# Nanobody mutants against a Bdellovibrionota thioesterase domain-containing protein

The target was a thioesterase domain-containing protein from Bdellovibrionota.

Target sequence: MSVAQPVNPFLAQMGIKLLKWEEGYAEFEMPIQTWHMNRQGALQGGVVSTLVDAACGYAGFYAPPGQPEVHGVTITLNVNFVSSTNSGVLKAVAKKIGGGRKIFFSEAQVFTETGVLIASGQGSFKYRTK

Starting nanobody, numbered sequentially along the chain: QVQLVETGGGLVQPGGSLRLSCTASGFTVSGRVATWYRQAPGKQRELVAVILSDDDKTNYTDSVRGRFTISRDNTKNMVYLQMNSLKPEDTAVYYCNVFSSGSWGQGTQVTVSS

A model of the two together, with the target as the first chain:
Amino acid sequence: MSVAQPVNPFLAQMGIKLLKWEEGYAEFEMPIQTWHMNRQGALQGGVVSTLVDAACGYAGFYAPPGQPEVHGVTITLNVNFVSSTNSGVLKAVAKKIGGGRKIFFSEAQVFTETGVLIASGQGSFKYRTK
Amino acid sequence: QVQLVETGGGLVQPGGSLRLSCTASGFTVSGRVATWYRQAPGKQRELVAVILSDDDKTNYTDSVRGRFTISRDNTKNMVYLQMNSLKPEDTAVYYCNVFSSGSWGQGTQVTVSS
């Protein structure tokens, strides 16, 4: 087990797991389950968007081990749905591409385990102060 | 401190070959998803090839499948794109993206013209 999973009930329910987490970088996987599908048997867009949001956000909300958690909220999220799949495991990778003390920007890409591009996206996020 | 530098572009005749290199500094390419994108004049940047993080499985956009090969060399900390049977339609600036914090590189120009 290489990465501790932060507490997030929604991501846990979705089956979204953090694989790698470093300053400015996050990688997630999600095994596809039947309840992830829309009425036509294709991945529901909201499911893919959740994965993009998680990856993008974690890339900028990184807290080194032993440091206080970094929290925040999504301001914008744009997702391009490039293709679809109905089985297997999705891998999302994201990097922080810029920002300042209050807001950061990230981009992400989602692939199948065979390397088919499912989606690409970007978002902006705001750090919260406690 | 994180940098990606693309090299190996040039002018080549149709049917020719080129090997593009992506040198990463400030992080290692091992265990990361790496991609090559290209941008032709007047077009948006498009994915060309990907190599996945855990098992090094690869995939390609349909227009290059069978002609291009993405690979990585962890000992040299580099990602490559071998391009064979080049066509005029492959003319573009090529960019690598190895997922880590940082900006895109400047790219390397590939021009396929008789």

All structures and binding outcomes were predicted by computation, and none was measured.

## 1. Mutant R32N, L52N, D54Y

With R32N, L52N and D54Y, predicted binding was far weaker than for the starting design, which was retained. Binder Arg32 and Asp54 had formed salt bridges with target Glu22 and Lys91, respectively, while binder Leu52 had covered target Phe111 and the Glu113–Gly115 loop. The mutant could not be placed reliably. Losing both charge pairing and nonpolar contact was a plausible cause.

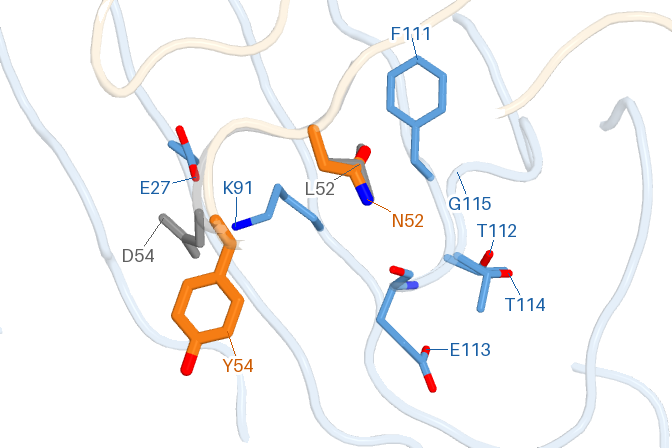
L52N and D54Y laid onto the earlier pose near target Glu27, Lys91 and Phe111, with old side chains gray, new ones orange and target residues blue. Dashes in these pictures mark polar contacts in a single prediction; the description keeps to bonds found in a majority of the models.

## 2. Mutant L52F, D56G, S101P

The L52F, D56G, S101P mutant greatly underperformed the starting design in silico and was dropped. It put a larger ring where binder Leu52 had met target Phe111, and proline where binder Ser101 had met target Gly24. Binder Asp56 had no steady partner, although glycine could have loosened CDR2. No dependable complex emerged to distinguish these effects.

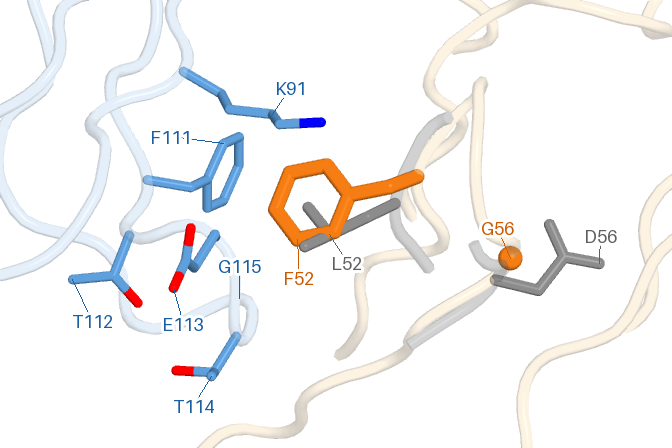
L52F and D56G with target Lys91 and Phe111 through Gly115.

## 3. Mutant R32K, D54E, F99L

After R32K, D54E and F99L, computed binding went down sharply, so the starting design stood. The first two edits preserved charge but altered the reach of salt-bridging side chains. The third removed the CDR3 ring that had rested against target Tyr25, Val93, Ala94, Lys95 and Gln109. The new pose was uncertain, suggesting that shape mattered as well as chemical class.

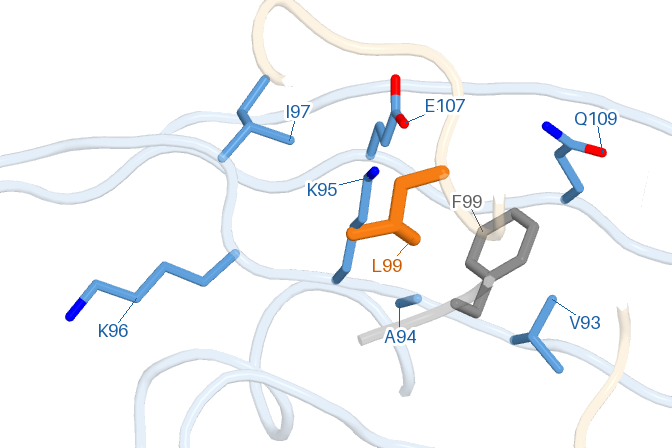
F99L superimposed on the earlier pose near target Val93, Lys95 and Gln109.

## 4. Mutant L52M, T58R, S103P

The mutant carrying L52M, T58R and S103P outperformed the starting design in silico and became the best design so far. Binder Met52 kept leucine's contacts with target Phe111 and Gly115, gave up Glu113 and Thr114, and reached Lys91. Its flexible chain may have fitted well between the aromatic ring and the lysine's aliphatic stem.

Binder Arg58, like the threonine before it, only grazed target Thr114. Binder Pro103 brushed target Lys95 and Ile97, where serine had made no lasting contact, and may have stiffened CDR3. No edit could be credited individually.

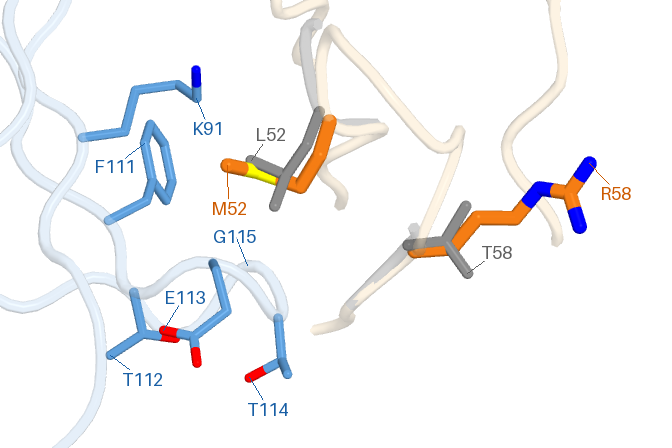
L52M and T58R with target Lys91, Phe111, Thr114 and Gly115.

## 5. Mutant K57S, S101Q

K57S and S101Q made predicted binding much weaker than in the best design so far, and neither was kept. Serine was probably too short to replace binder Lys57 against target Thr114, while glutamine added length where binder Ser101 had touched target Gly24. Without a trustworthy pose, neither explanation could be checked.

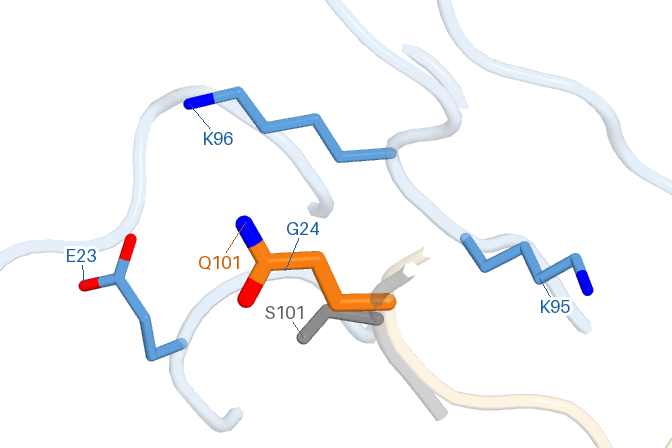
S101Q with target Glu23, Gly24, Lys95 and Lys96.

## 6. Mutant N59T, F99I

With N59T and F99I, computed binding went down steeply, and the pair was discarded. Binder Asn59 had hydrogen-bonded to the backbone of target Gly115, and binder Phe99 had lain across the target strands around Val93. The complex was poorly defined, but the β-branched replacements may have lacked the amide's reach and the ring's flat surface.

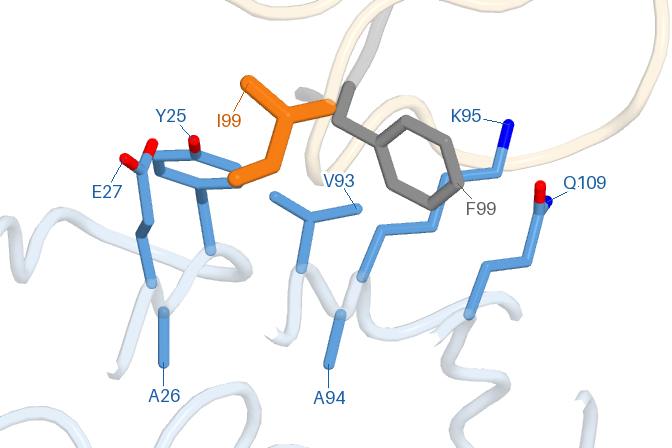
F99I laid onto the earlier pose near target Tyr25, Val93 and Gln109.

## 7. Mutant S53Q, N59H, G102W

The combination S53Q, N59H and G102W underperformed in silico by a wide margin and was set aside. Each original residue had made hydrogen bonds: binder Ser53 to target Glu27 and Lys91, binder Asn59 to target Gly115, and the binder Gly102 backbone to target Lys95 and Lys96. Larger side chains may have obstructed these close approaches, although the mutant's placement was unresolved.

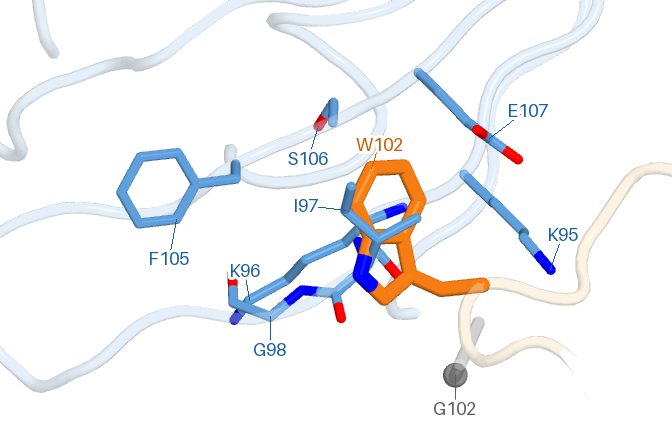
G102W superimposed on the earlier pose near target Lys95, Lys96, Ile97 and Glu107.

## 8. Mutant V50I, S53R

For V50I with S53R, predicted binding was far weaker, and mutant 4 remained the best design so far. Isoleucine added bulk where binder Val50 had met target Phe111 and Gly115. Arginine at binder position 53 could in principle pair with target Glu27, but may instead have crowded or repelled target Lys91. No reliable pose was obtained.

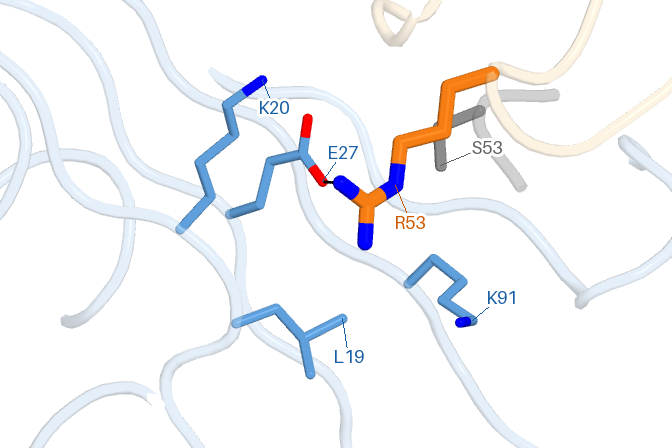
S53R with target Leu19, Lys20, Glu27 and Lys91.

## 9. Mutant G31S, D54S, S101F

G31S, D54S and S101F sent computed binding far down and were not adopted. Removing the charge of binder Asp54 should have eased repulsion from target Glu27, but at the cost of the salt bridge to target Lys91. The other edits enlarged binder Gly31, whose backbone had bonded to target Lys20, and binder Ser101, beside target Gly24. The new contacts could not be established.

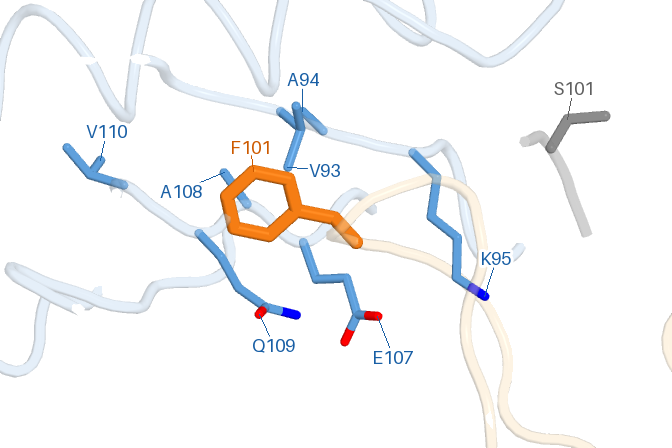
S101F laid onto the earlier pose with target Val93, Lys95, Glu107 and Gln109.

## 10. Mutant M52L, D55W, N59D

The M52L, D55W, N59D mutant heavily underperformed the best design so far in silico and was rejected. Its binding geometry was uncertain. Binder Met52 had reached target Lys91, whereas binder Asp55 had lacked a stable contact. Aspartate at binder position 59 may have broken the bond to the target Gly115 backbone because, unlike asparagine, its side chain ordinarily cannot donate a hydrogen bond.

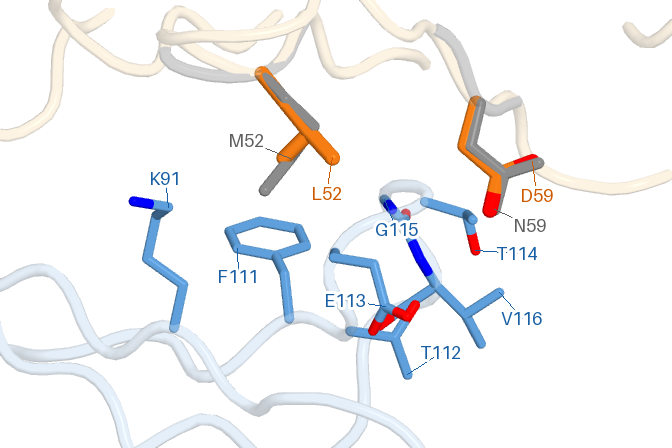
M52L and N59D superimposed on the earlier pose near target Lys91, Phe111 and Gly115.

## 11. Mutant D55E, S101N, G102A

With D55E, S101N and G102A, predicted binding was far stronger, and all three edits were carried forward. Binder Asn101 retained serine's contact with target Gly24 and also lay against target Glu23, hydrogen-bonding to its backbone. The amide's longer reach may have suited this loop, though its contribution was not isolated.

Binder Ala102 kept the backbone bond to target Lys95 but lost that to Lys96, and binder position 55 still had no steady partner. Binder Phe99 exchanged target Ala94 and Lys95 for Phe111, while binder Trp104 gained contact with target Lys95.

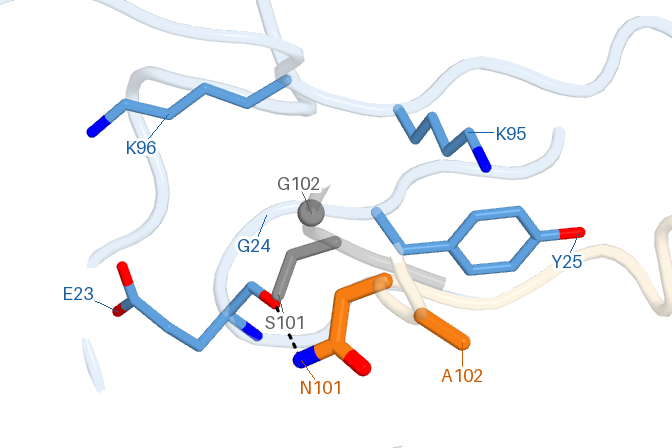
S101N and G102A with target Glu23, Gly24, Lys95 and Lys96.

## 12. Mutant G31F, R58K, F99L

After G31F, R58K and F99L, computed binding went down, leaving mutant 11 in place. Binder Leu99 still touched target Tyr25 and Val93 but no longer reached Gln109 or Phe111, consistent with a need for the broader ring. Binder Phe31 preserved the backbone bond to target Lys20, and binder Lys58, like arginine, only skimmed target Thr114. Target Lys91 gained contact with binder Val33 but lost its salt bridge to binder Asp54, another possible cost.

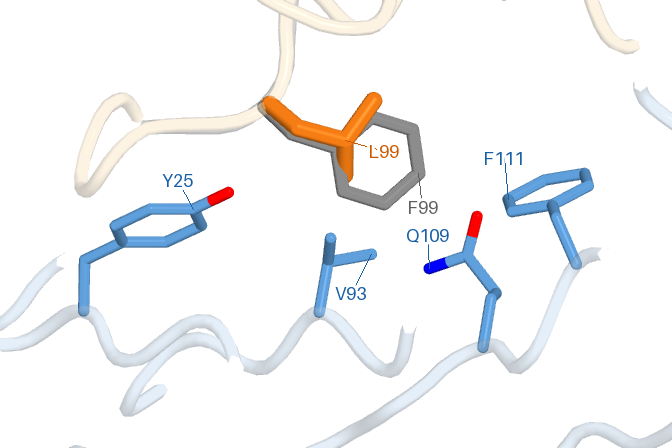
F99L with target Tyr25, Val93, Gln109 and Phe111.

## 13. Mutant F99G, S100F

F99G and S100F left predicted binding much weaker and were discarded. Together they moved the ring from a well-surrounded site to binder position 100, where serine had made only glancing contact with target Tyr25 and Lys95. No convincing complex was found, and the relocated ring probably could not fill the vacated space.

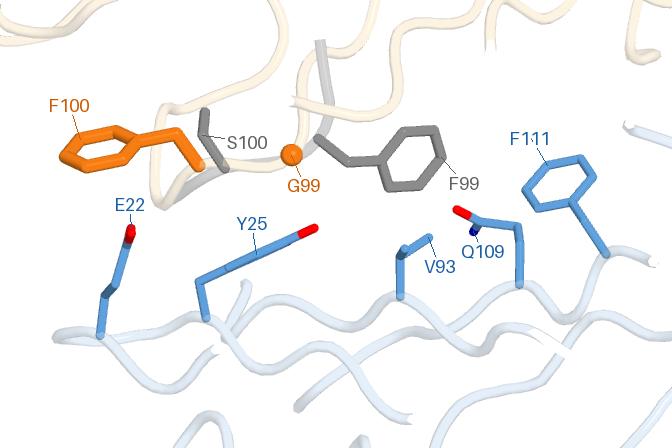
F99G and S100F with target Glu22, Tyr25, Val93 and Gln109.

## 14. Mutant N101P, A102G

With N101P and A102G, computed binding went up, making this the best design so far. Binder Pro101 stayed against target Gly24 but gave up Glu23, while binder Gly102 regained its backbone bond to target Lys96. Binder Phe27 and Arg32 now met target Tyr25, and binder Asn97 hydrogen-bonded to target Glu107. Binder Phe99 and Trp104 lost contact with target Phe111 and Lys95, respectively.

The Pro-Gly pair may have favored a turn that aligned CDR3 with the target strand. Pro101 had also appeared in mutant 2, so that decline probably reflected the accompanying edits or the different background.

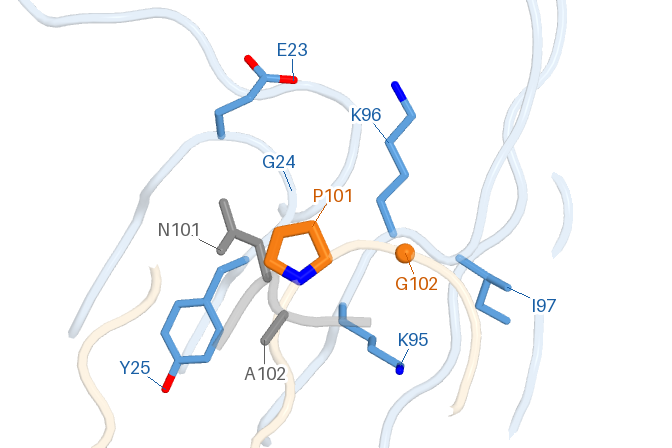
N101P and A102G with target Glu23, Gly24, Lys95 and Lys96.

## 15. Mutant R32K, N59Q, S100T

The R32K, N59Q, S100T mutant greatly underperformed in silico and was not kept. Lysine lacked the flat guanidinium group of binder Arg32, a residue that had engaged target Glu22 and Tyr25. Glutamine may have overshot the bond from binder Asn59 to target Gly115, while binder Ser100 had scarcely met target Lys95. The pose was too uncertain to assign a cause.

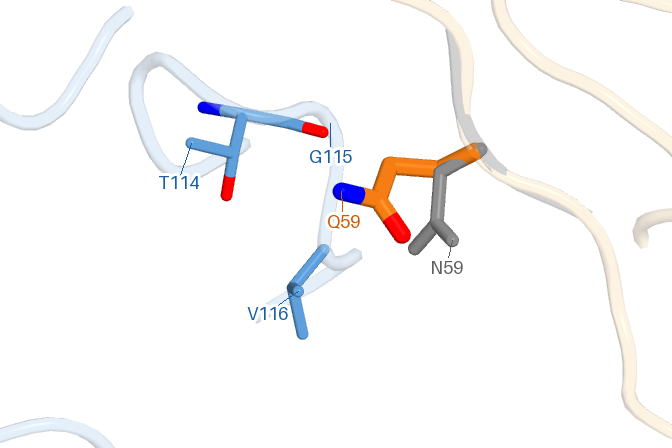
N59Q laid onto the earlier pose near target Thr114, Gly115 and Val116.

## 16. Mutant M52L, D56G, R58T

For M52L, D56G and R58T, predicted binding was far weaker, and mutant 14 was retained. Binder Leu52 traded target Lys91 for Thr114, and binder Val33 lost target Phe111. Contacts at binder positions 56 and 58 were unchanged, and hydrogen bonds appeared from binder Ser53 to target Glu27 and from the binder Ser100 backbone to target Lys95. The result fitted a preference for Met52, but these contacts did not explain so large a decline.

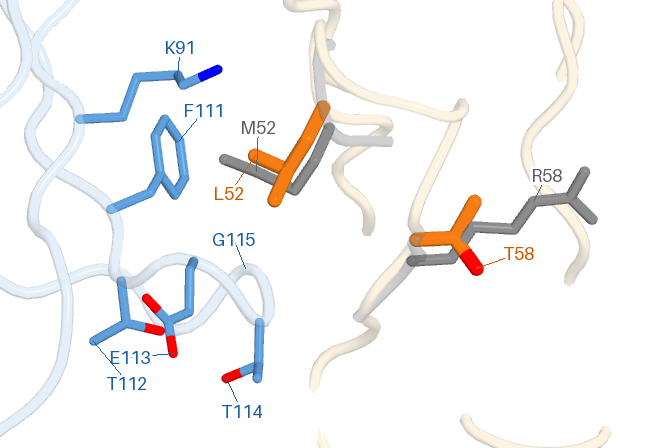
M52L and R58T with target Lys91, Phe111, Glu113 and Thr114.

## 17. Mutant V50Q, D54G

V50Q and D54G drove computed binding down sharply and were dropped. A longer, polar side chain replaced binder Val50 beside target Phe111 and Gly115, and glycine removed the binder carboxylate that had paired with target Lys91. Either change could have been responsible, and the mutant had no well-defined pose.

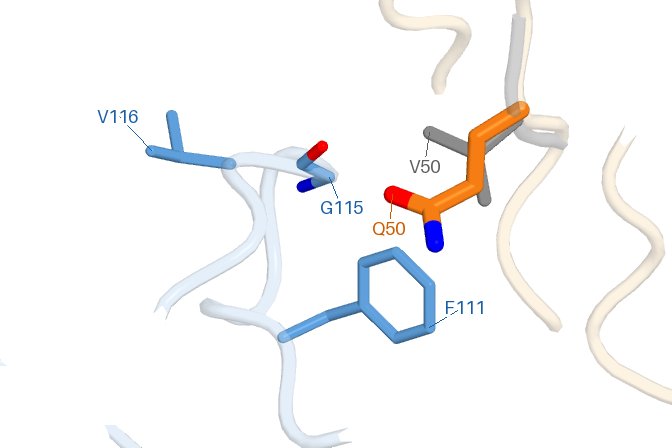
V50Q superimposed on the earlier pose near target Phe111, Gly115 and Val116.

## Final design and target preferences

Mutant 14 was the best overall, with a confidently modelled interface and far stronger predicted binding than the starting design. It carried L52M, D55E, T58R, S101P and S103P.

Final sequence: QVQLVETGGGLVQPGGSLRLSCTASGFTVSGRVATWYRQAPGKQRELVAVIMSDEDKRNYTDSVRGRFTISRDNTKNMVYLQMNSLKPEDTAVYYCNVFSPGPWGQGTQVTVSS

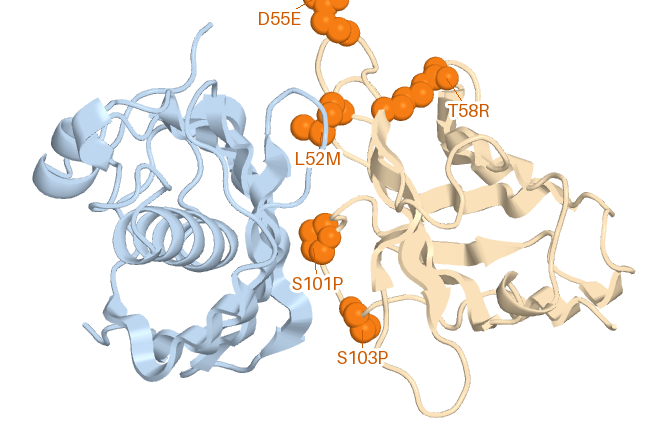
The final complex, with the target pale blue, the binder pale orange and side chains that differ from the start as orange spheres.

The predictions favored nonpolar coverage of the target's strands and adjoining loop. This came from an aromatic ring at binder position 99 against target Tyr25, Val93 and Gln109, and from compact binder Val33 and Val50 with flexible Met52 around target Phe111. Binder framework residues Tyr37, Leu47 and Trp104 extended the interface to target Gln109, Leu117 and Glu107, respectively.

Around this core, the favored designs kept polar groups of matching charge and reach: binder Arg32 for target Glu22, binder Ser53 and Asp54 for target Lys91, and binder Asn59 for the target Gly115 backbone. At binder positions 101 and 102, Pro-Gly did best and Asn-Ala also did well, both leaving the backbone able to bond to target Lys95.

The predictions disfavored mutants that removed the binder's Phe99 ring, replaced its Arg32, Val50, Ser53, Asp54 or Asn59, restored Leu52, or put large aromatics at positions 101 or 102. Because edits always came in groups, these preferences remained inferences about individual positions.